A binder at this site on ClpS, the Clp protease adaptor from a Lentimicrobiaceae bacterium, faced a mixed chemical problem. The target's helices offered nonpolar side chains (V43, V73, P76, I77, V79) among acidic ones (E42, D72, E80), so a partner had to cover the former while accommodating the charges of the latter. The binder was a nanobody, numbered here sequentially along its chain, as is the target. All structures and binding effects described are computational predictions, not measurements.

Target sequence: MGTKEKTSVTPEVVEKEADLKNLILYNDDYNTFDFIIDSLVEVCGHDHNQAENCAIIAHHKGKCHIKKGNMDVIRPIYVEMTNRQITVEIV

Starting nanobody: QVQLQESGGGLVQPGGSLRLSCAASGSIADMIFVGWYRQPPGKQREWVATIFAAGRANYADSVKGRFAISRDNAKNTVYLQMNDLKPEDTAVYYCNAARGDASSWGQGTQVTVSS

A model of the two together, with the target as the first chain:
Amino acid sequence: MGTKEKTSVTPEVVEKEADLKNLILYNDDYNTFDFIIDSLVEVCGHDHNQAENCAIIAHHKGKCHIKKGNMDVIRPIYVEMTNRQITVEIV
Amino acid sequence: QVQLQESGGGLVQPGGSLRLSCAASGSIADMIFVGWYRQPPGKQREWVATIFAAGRANYADSVKGRFAISRDNAKNTVYLQMNDLKPEDTAVYYCNAARGDASSWGQGTQVTVSS
């Protein structure tokens, strides 16, 4: 069930939309740019340019959106990024 | 549209071992990760282990040290080696593989640990 007010959409549509989550990368002061970039490529499936852009955005703006998907995609990525001591949030 | 097929399940005594296989119809090298979940009788499906394309593996606390996930890209197959099996490991085991924003699921293979 979604977080919206009582839904008027079909259960199938609501379930698909409500299942999509976003993974947000936050800036930190102890991981190197190269480590963040490598992790985005290896764990999130970014190409190098996407990963580099996200690392730069997180550095300058404090955070960057790095992955969208349902929870069975987002949770394994979240766990690995957290195990690498990279600050991420599921929203 | 990758299709996944699990195999290797069965009946085993506590302390025994099984190796599950997850064969893919397409290249697993293109997947962000491949993983295993299980659904114990009467319970919700729960995460077991995940292996990423670069080889990094993560495990649920309940199986850490007993289970090992591995991949063979040439055979498009992911394995779950399960050692020191316990009755609480009884479940249907599912593999999944992720590309993009959704994952594909296999049909499941039954593992029963009973004395």

The starting design was the first incumbent, and each round made its replacements in the incumbent of the moment.

Round 1 tried F52L+N96Y+G100I+D101R. Binder F52 had rested against target V43, P76, I77 and E80, N96 had grazed target D72, and G100 and D101 had made backbone hydrogen bonds to target K67 and N70. Were the binder to take on these replacements, the predicted result would be a large loss of binding. No reliable pose emerged, and no single replacement could be blamed.

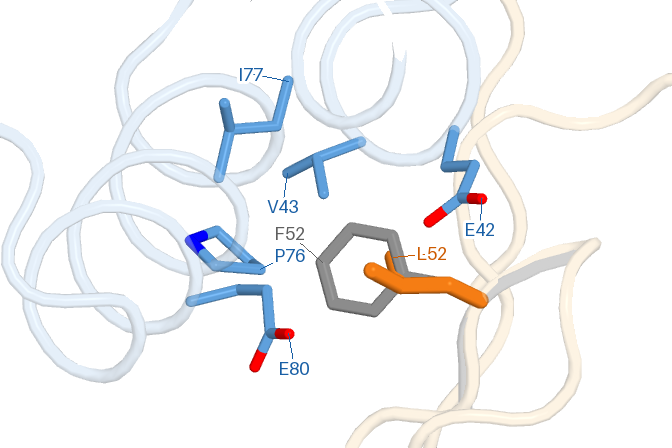
F52L, overlaid on the earlier pose near target V43, P76, I77 and E80, with the old side chain gray, the new one orange and target residues blue. In every panel, a dashed line is a polar contact in that particular model; the text goes by what most predictions agree on, which may be fewer bonds.

Round 2 made A98Q in CDR3, where the alanine had only brushed target V73. The variant's predicted affinity was similar to the incumbent's. The longer glutamine reached V73 and binder W47 met target R75, but these contacts brought no evident benefit, and the incumbent stayed.

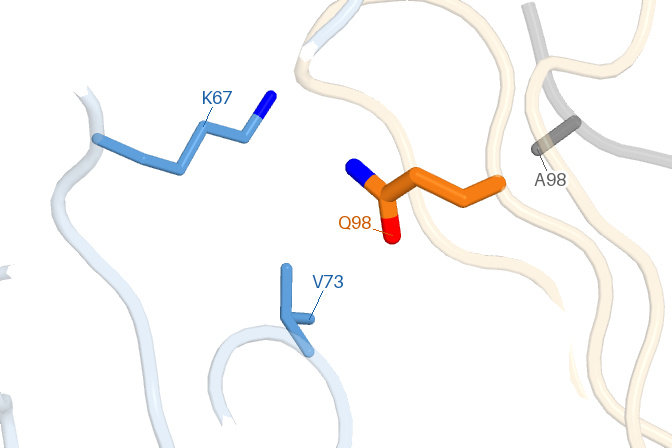
A98Q with target K67 and V73.

Round 3 combined R56L+N96R+G100Y+D101S. Binder R56 had formed a salt bridge with target E80, and the other positions had lain by target D72, K67 and N70. Compared with the incumbent, the set was predicted to reduce affinity sharply. The variant had no dependable pose, so its contacts offered no explanation.

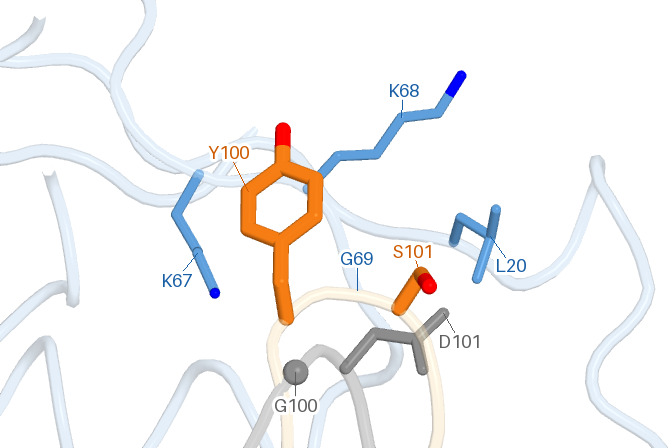
G100Y and D101S with target L20, K67, K68 and G69.

Round 4 tested F33L+R56K+G100Y+S103A. Binder F33 had covered target V73, P76 and I77, while R56, G100 and S103 had made polar contacts with target E80, K67 and D72. Modelling suggested much poorer binding. No convincing complex formed; a smaller nonpolar group, a lost hydroxyl and a bulkier loop were all possible causes.

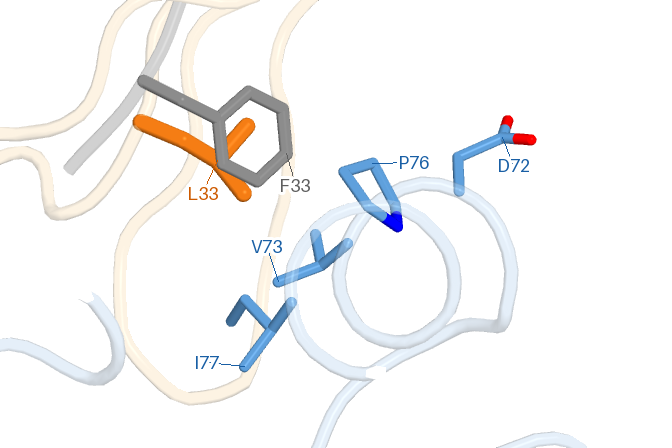
F33L with target D72, V73, P76 and I77.

Round 5 paired N96R+D101T, replacing binder residues that had skimmed target D72 and bonded to the backbone of target N70. The pair rendered the binder far less potent in prediction, and its pose was uncertain. Making the binder more positive near an acidic surface was apparently not enough.

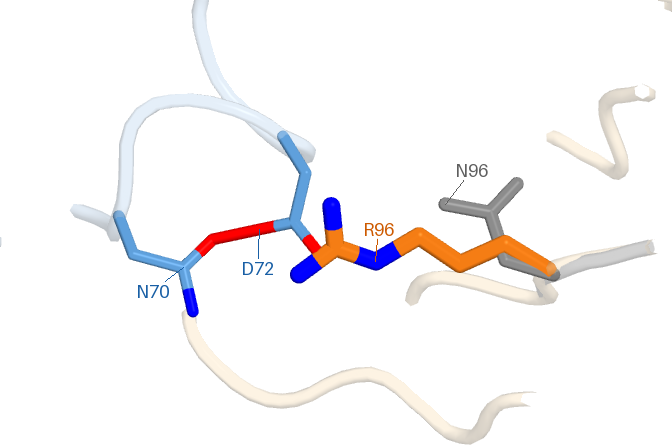
N96R, overlaid on the earlier pose, with target N70 and D72.

Round 6 made R56S in CDR2, removing the arginine that had lain against target E80 in a salt bridge. The variant's predicted binding outperformed the incumbent's, and it took over. Serine hydrogen-bonded to E80, binder A98 settled against target V73, and binder G100 lost its bond to target K67. An exposed salt bridge can repay little of the cost of desolvating and ordering an arginine, which may be why a short donor served better.

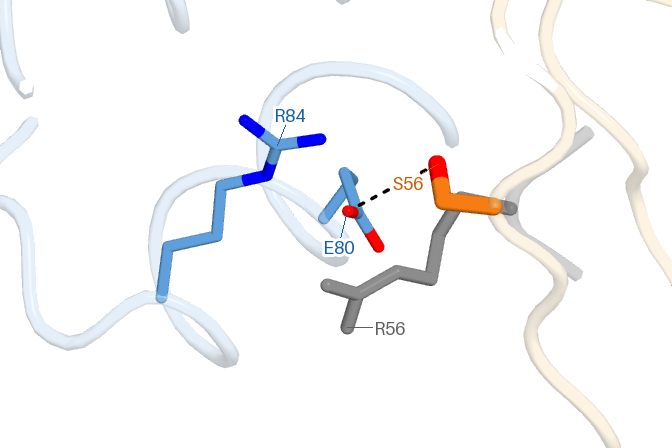
R56S with target E80 and R84.

Round 7 tried I32V+A98Q, at binder positions that had touched target G45 and V73. Were the binder to adopt both, the expected result would be a loss of binding. The valine reached target V43 as well as G45, the glutamine stayed on V73, and binder Y37 and R45 engaged target D72. However, binder F52, A54 and D101 lost their contacts with target I77, E42 and N70, respectively, and those losses seemingly weighed more.

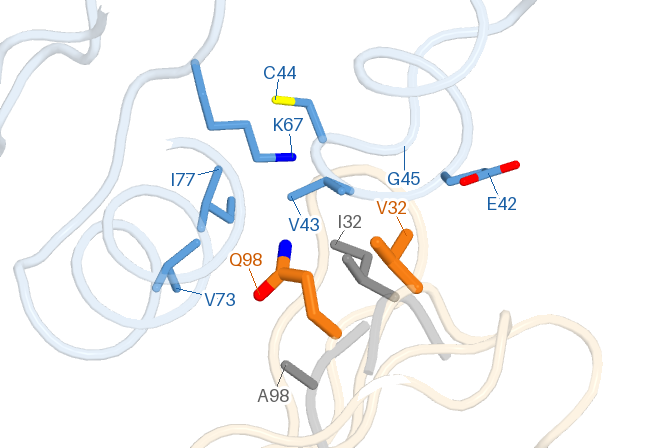
I32V and A98Q with target V43, G45, V73 and neighbors.

Round 8 combined D30G+G100S. Binder D30 had made no lasting target contact, and G100 had lain at the fringe of target K67 and V73. Predicted affinity was lower than the incumbent's. The contacts were essentially unchanged and did not explain the decline.

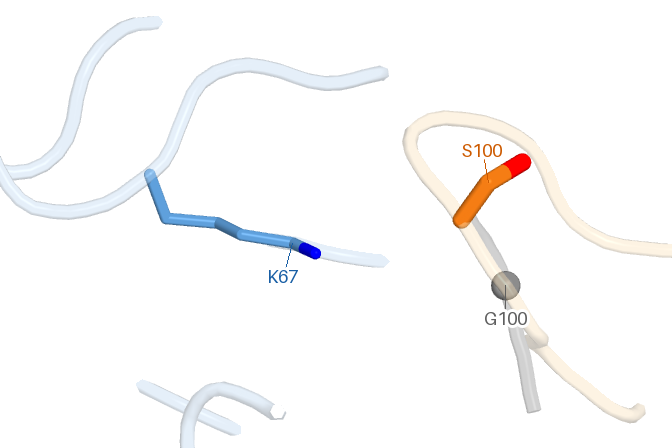
G100S with target K67.

Round 9 made A102L, where the binder's alanine had lightly touched target N70 and V73. The replacement was predicted to reduce affinity. Leucine leaned on N70, a polar residue that probably offered little reward for added hydrocarbon.

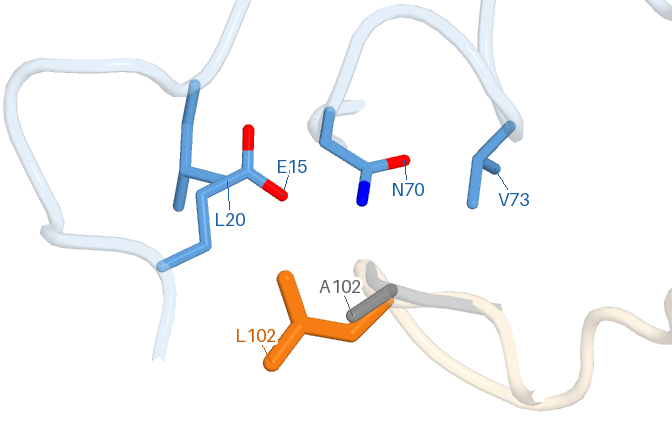
A102L, with the old binder overlaid on the new pose, near target N70 and V73.

Round 10 returned to A98Q alone, now with S56 present and the alanine already against target V73. The calculation suggested poorer binding. Glutamine kept that contact, and binder I32 and Y37 gained target V43 and D72, but the contacts to target I77, E42 and N70 were lost as in round 7. The larger residue probably unsettled its neighbors, and it needed no help from I32V to do so.

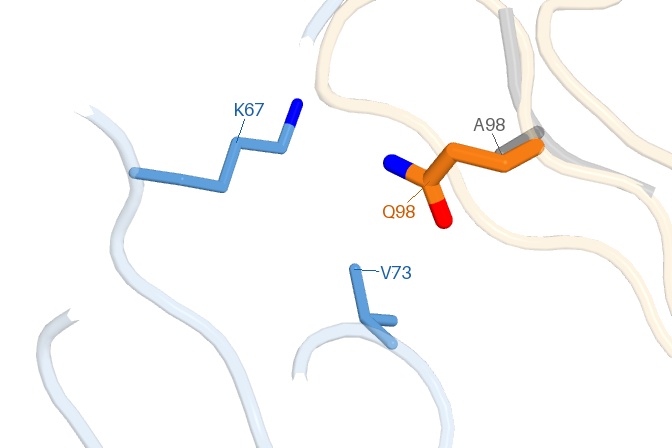
A98Q, with the old binder overlaid on the new pose, near target K67 and V73.

Round 11 introduced M31I+A54V+G100S+A102S. Binder M31 had lacked a stable contact, A54 had touched target E42, and G100 and A102 had made only glancing contacts around target K67, N70 and V73. The set rendered the binder more potent in prediction and became the incumbent.

The pose shifted. Binder V54 lay against target E42, and S100 met target G45 and restored the backbone bond to target K67, while I31 and S102 made no persistent contact. Binder Y37 hydrogen-bonded to the backbone of target D72, and binder R45 formed a salt bridge with that aspartate. These gains plausibly outweighed binder F52 leaving target P76 and I77, and binder A98 leaving target V73, though no one replacement could be credited.

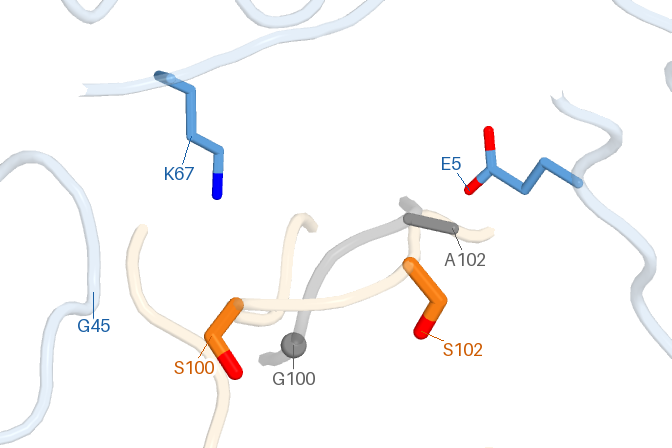
G100S and A102S, with the old binder overlaid on the new pose, near target E5, G45 and K67.

Round 12 made F52N, removing the ring that now lay against target V43 and E80. The variant's predicted binding fell far short of the incumbent's, with no credible pose. A small polar amide presumably could not cover the valine and the glutamate's methylenes as phenylalanine had.

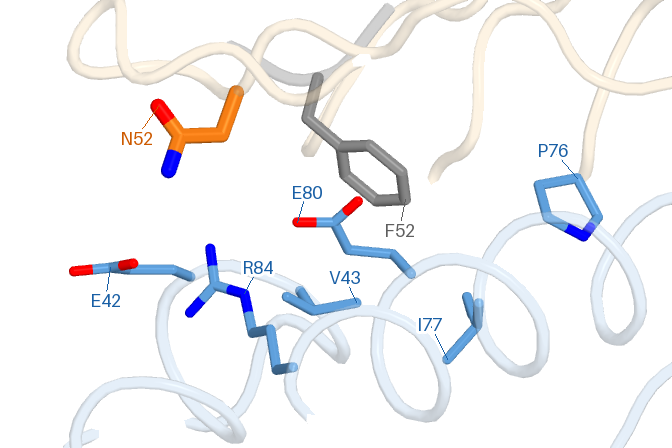
F52N with target V43, E80 and neighbors.

Round 13 made F33L alone, where the ring had spanned target V73, P76 and I77. Were the binder to accept it, the predicted result would be a large loss of binding. Leucine retained only I77, and the pose moved: binder F52 and A98 regained target I77 and V73, while binder W47 left target V79. Hydrophobicity alone seemed insufficient without the breadth of the ring.

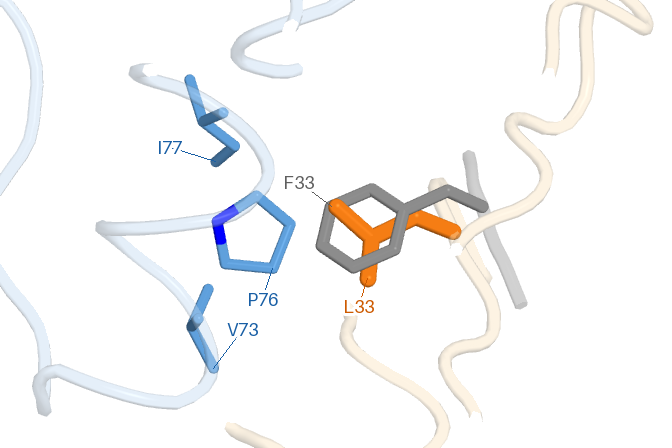
F33L with target V73, P76 and I77.

Round 14 paired F33W+F52N, replacing the binder rings that had covered target V73, P76 and I77, and target V43 and E80, respectively. Predicted affinity was far lower than the incumbent's, and no pose could be trusted. Since F52N had done as much alone, the effect of tryptophan remained unknown.

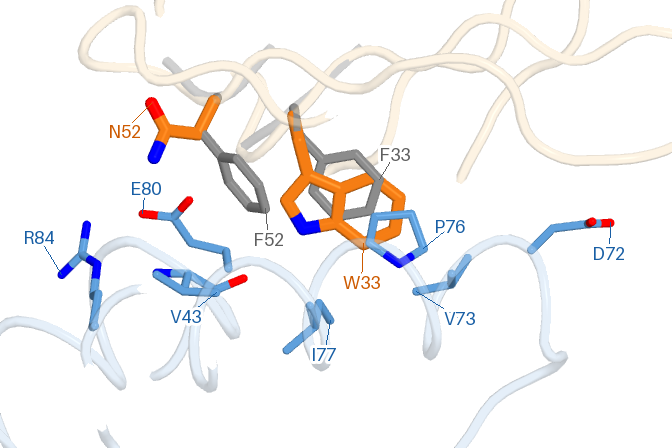
F33W and F52N, overlaid on the earlier pose, with target V43, V73, P76, I77 and E80.

Round 15 tried A57I+A98Q, at binder positions where neither alanine had a lasting target contact. The pair was predicted to enhance affinity and became the incumbent. In a shifted pose, Q98 reached target V73, binder F33 let go of it, and I57 made no stable contact. Glutamine may have bridged a gap opened in round 11, but an indirect effect of I57 could not be excluded.

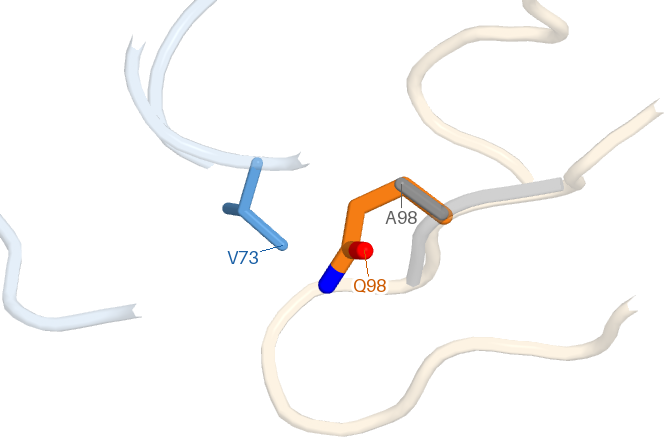
A98Q with target V73.

Round 16 made N58D. The binder's asparagine had touched target V79 and hydrogen-bonded to target E80 and N83. Modelling suggested unchanged binding, and the incumbent stayed. Aspartate kept V79 and the N83 bond but lay against E80 without bonding to it. The contacts did not explain why these neighboring negative charges cost so little.

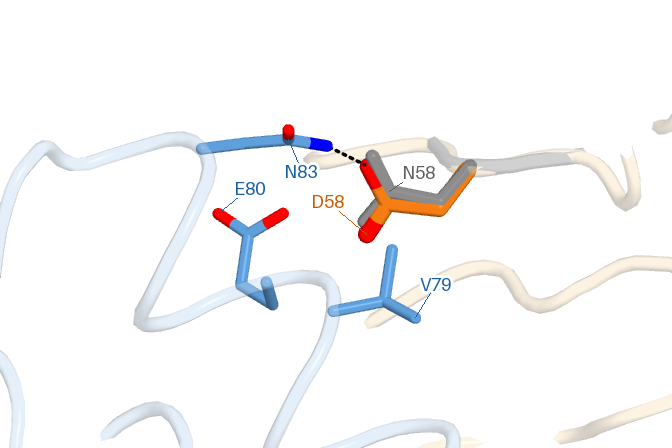
N58D, with the old binder overlaid on the new pose, near target V79, E80 and N83.

Round 17 combined V54S+Q98G, trimming binder residues that had rested on target E42 and V73. The pair rendered the binder far less potent in prediction. Serine only grazed target E42 and R84, and glycine held no contact. As the pose shifted, binder I32 left target V43, although binder F33 and F52 regained target V73 and P76. Lost packing was a likely cause, but the two replacements could not be separated.

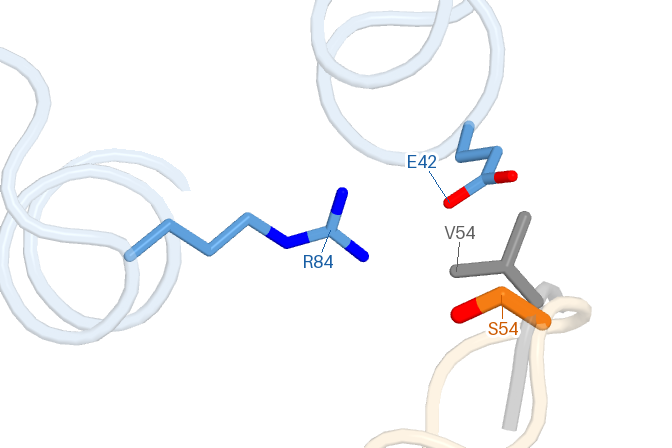
V54S, with the old binder overlaid on the new pose, near target E42 and R84.

Round 18 tested I32N+F52N. Binder I32 had touched target V43 and G45, and F52 target V43 and E80. The variant's predicted binding greatly underperformed the incumbent's, and no reliable pose was found. Both nonpolar partners of V43 had become polar, though F52N alone could have accounted for the result.

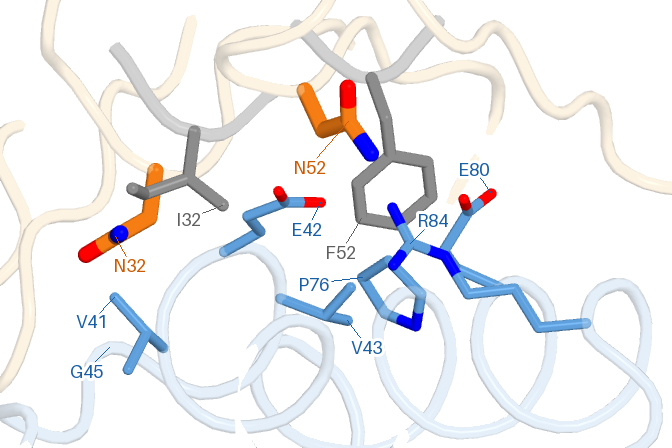
F52N and I32N with target V43, G45, E80 and neighbors.

The best design was therefore that of round 15, carrying M31I+A54V+R56S+A57I+A98Q+G100S+A102S. It was predicted to bind far better than the start, with a confidently modelled interface.

Final nanobody: QVQLQESGGGLVQPGGSLRLSCAASGSIADIIFVGWYRQPPGKQREWVATIFAVGSINYADSVKGRFAISRDNAKNTVYLQMNDLKPEDTAVYYCNAQRSDSSSWGQGTQVTVSS

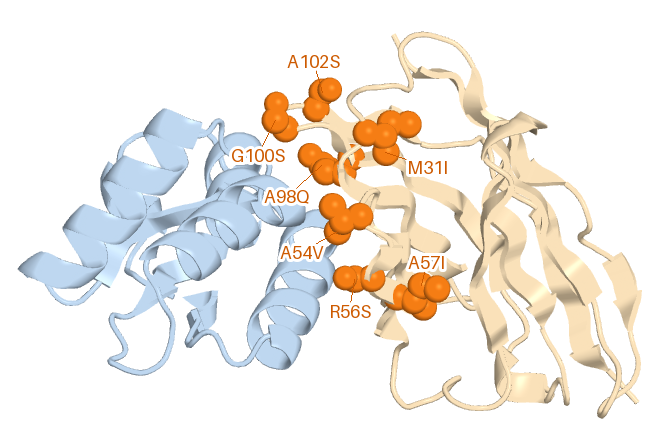
The whole final complex, with the target pale blue, the binder pale orange and side chains that differ from the start as orange spheres.

The predictions favored phenylalanine at binder position 33, over target P76 and I77, and at 52, over target V43 and E80. Around these rings, the favored design placed nonpolar I32, W47 and V54 against target V43, V79 and E42, respectively. Target E80 was better served by a short donor at binder 56 than by arginine, while binder 58 tolerated asparagine or aspartate beside target N83. Binder framework residues Y37, R45 and W105 surrounded target D72, and the backbone of binder S100 held target K67. Glutamine at binder 98 reached target V73, but was favored only in the later pose and together with I57.

The predictions argued against leucine at binder 33 or 102 and asparagine at 52. They also disfavored shrinking 54 and 98 together, and every combination that put a bulky residue at 96 or 100, although those replacements were never tested alone.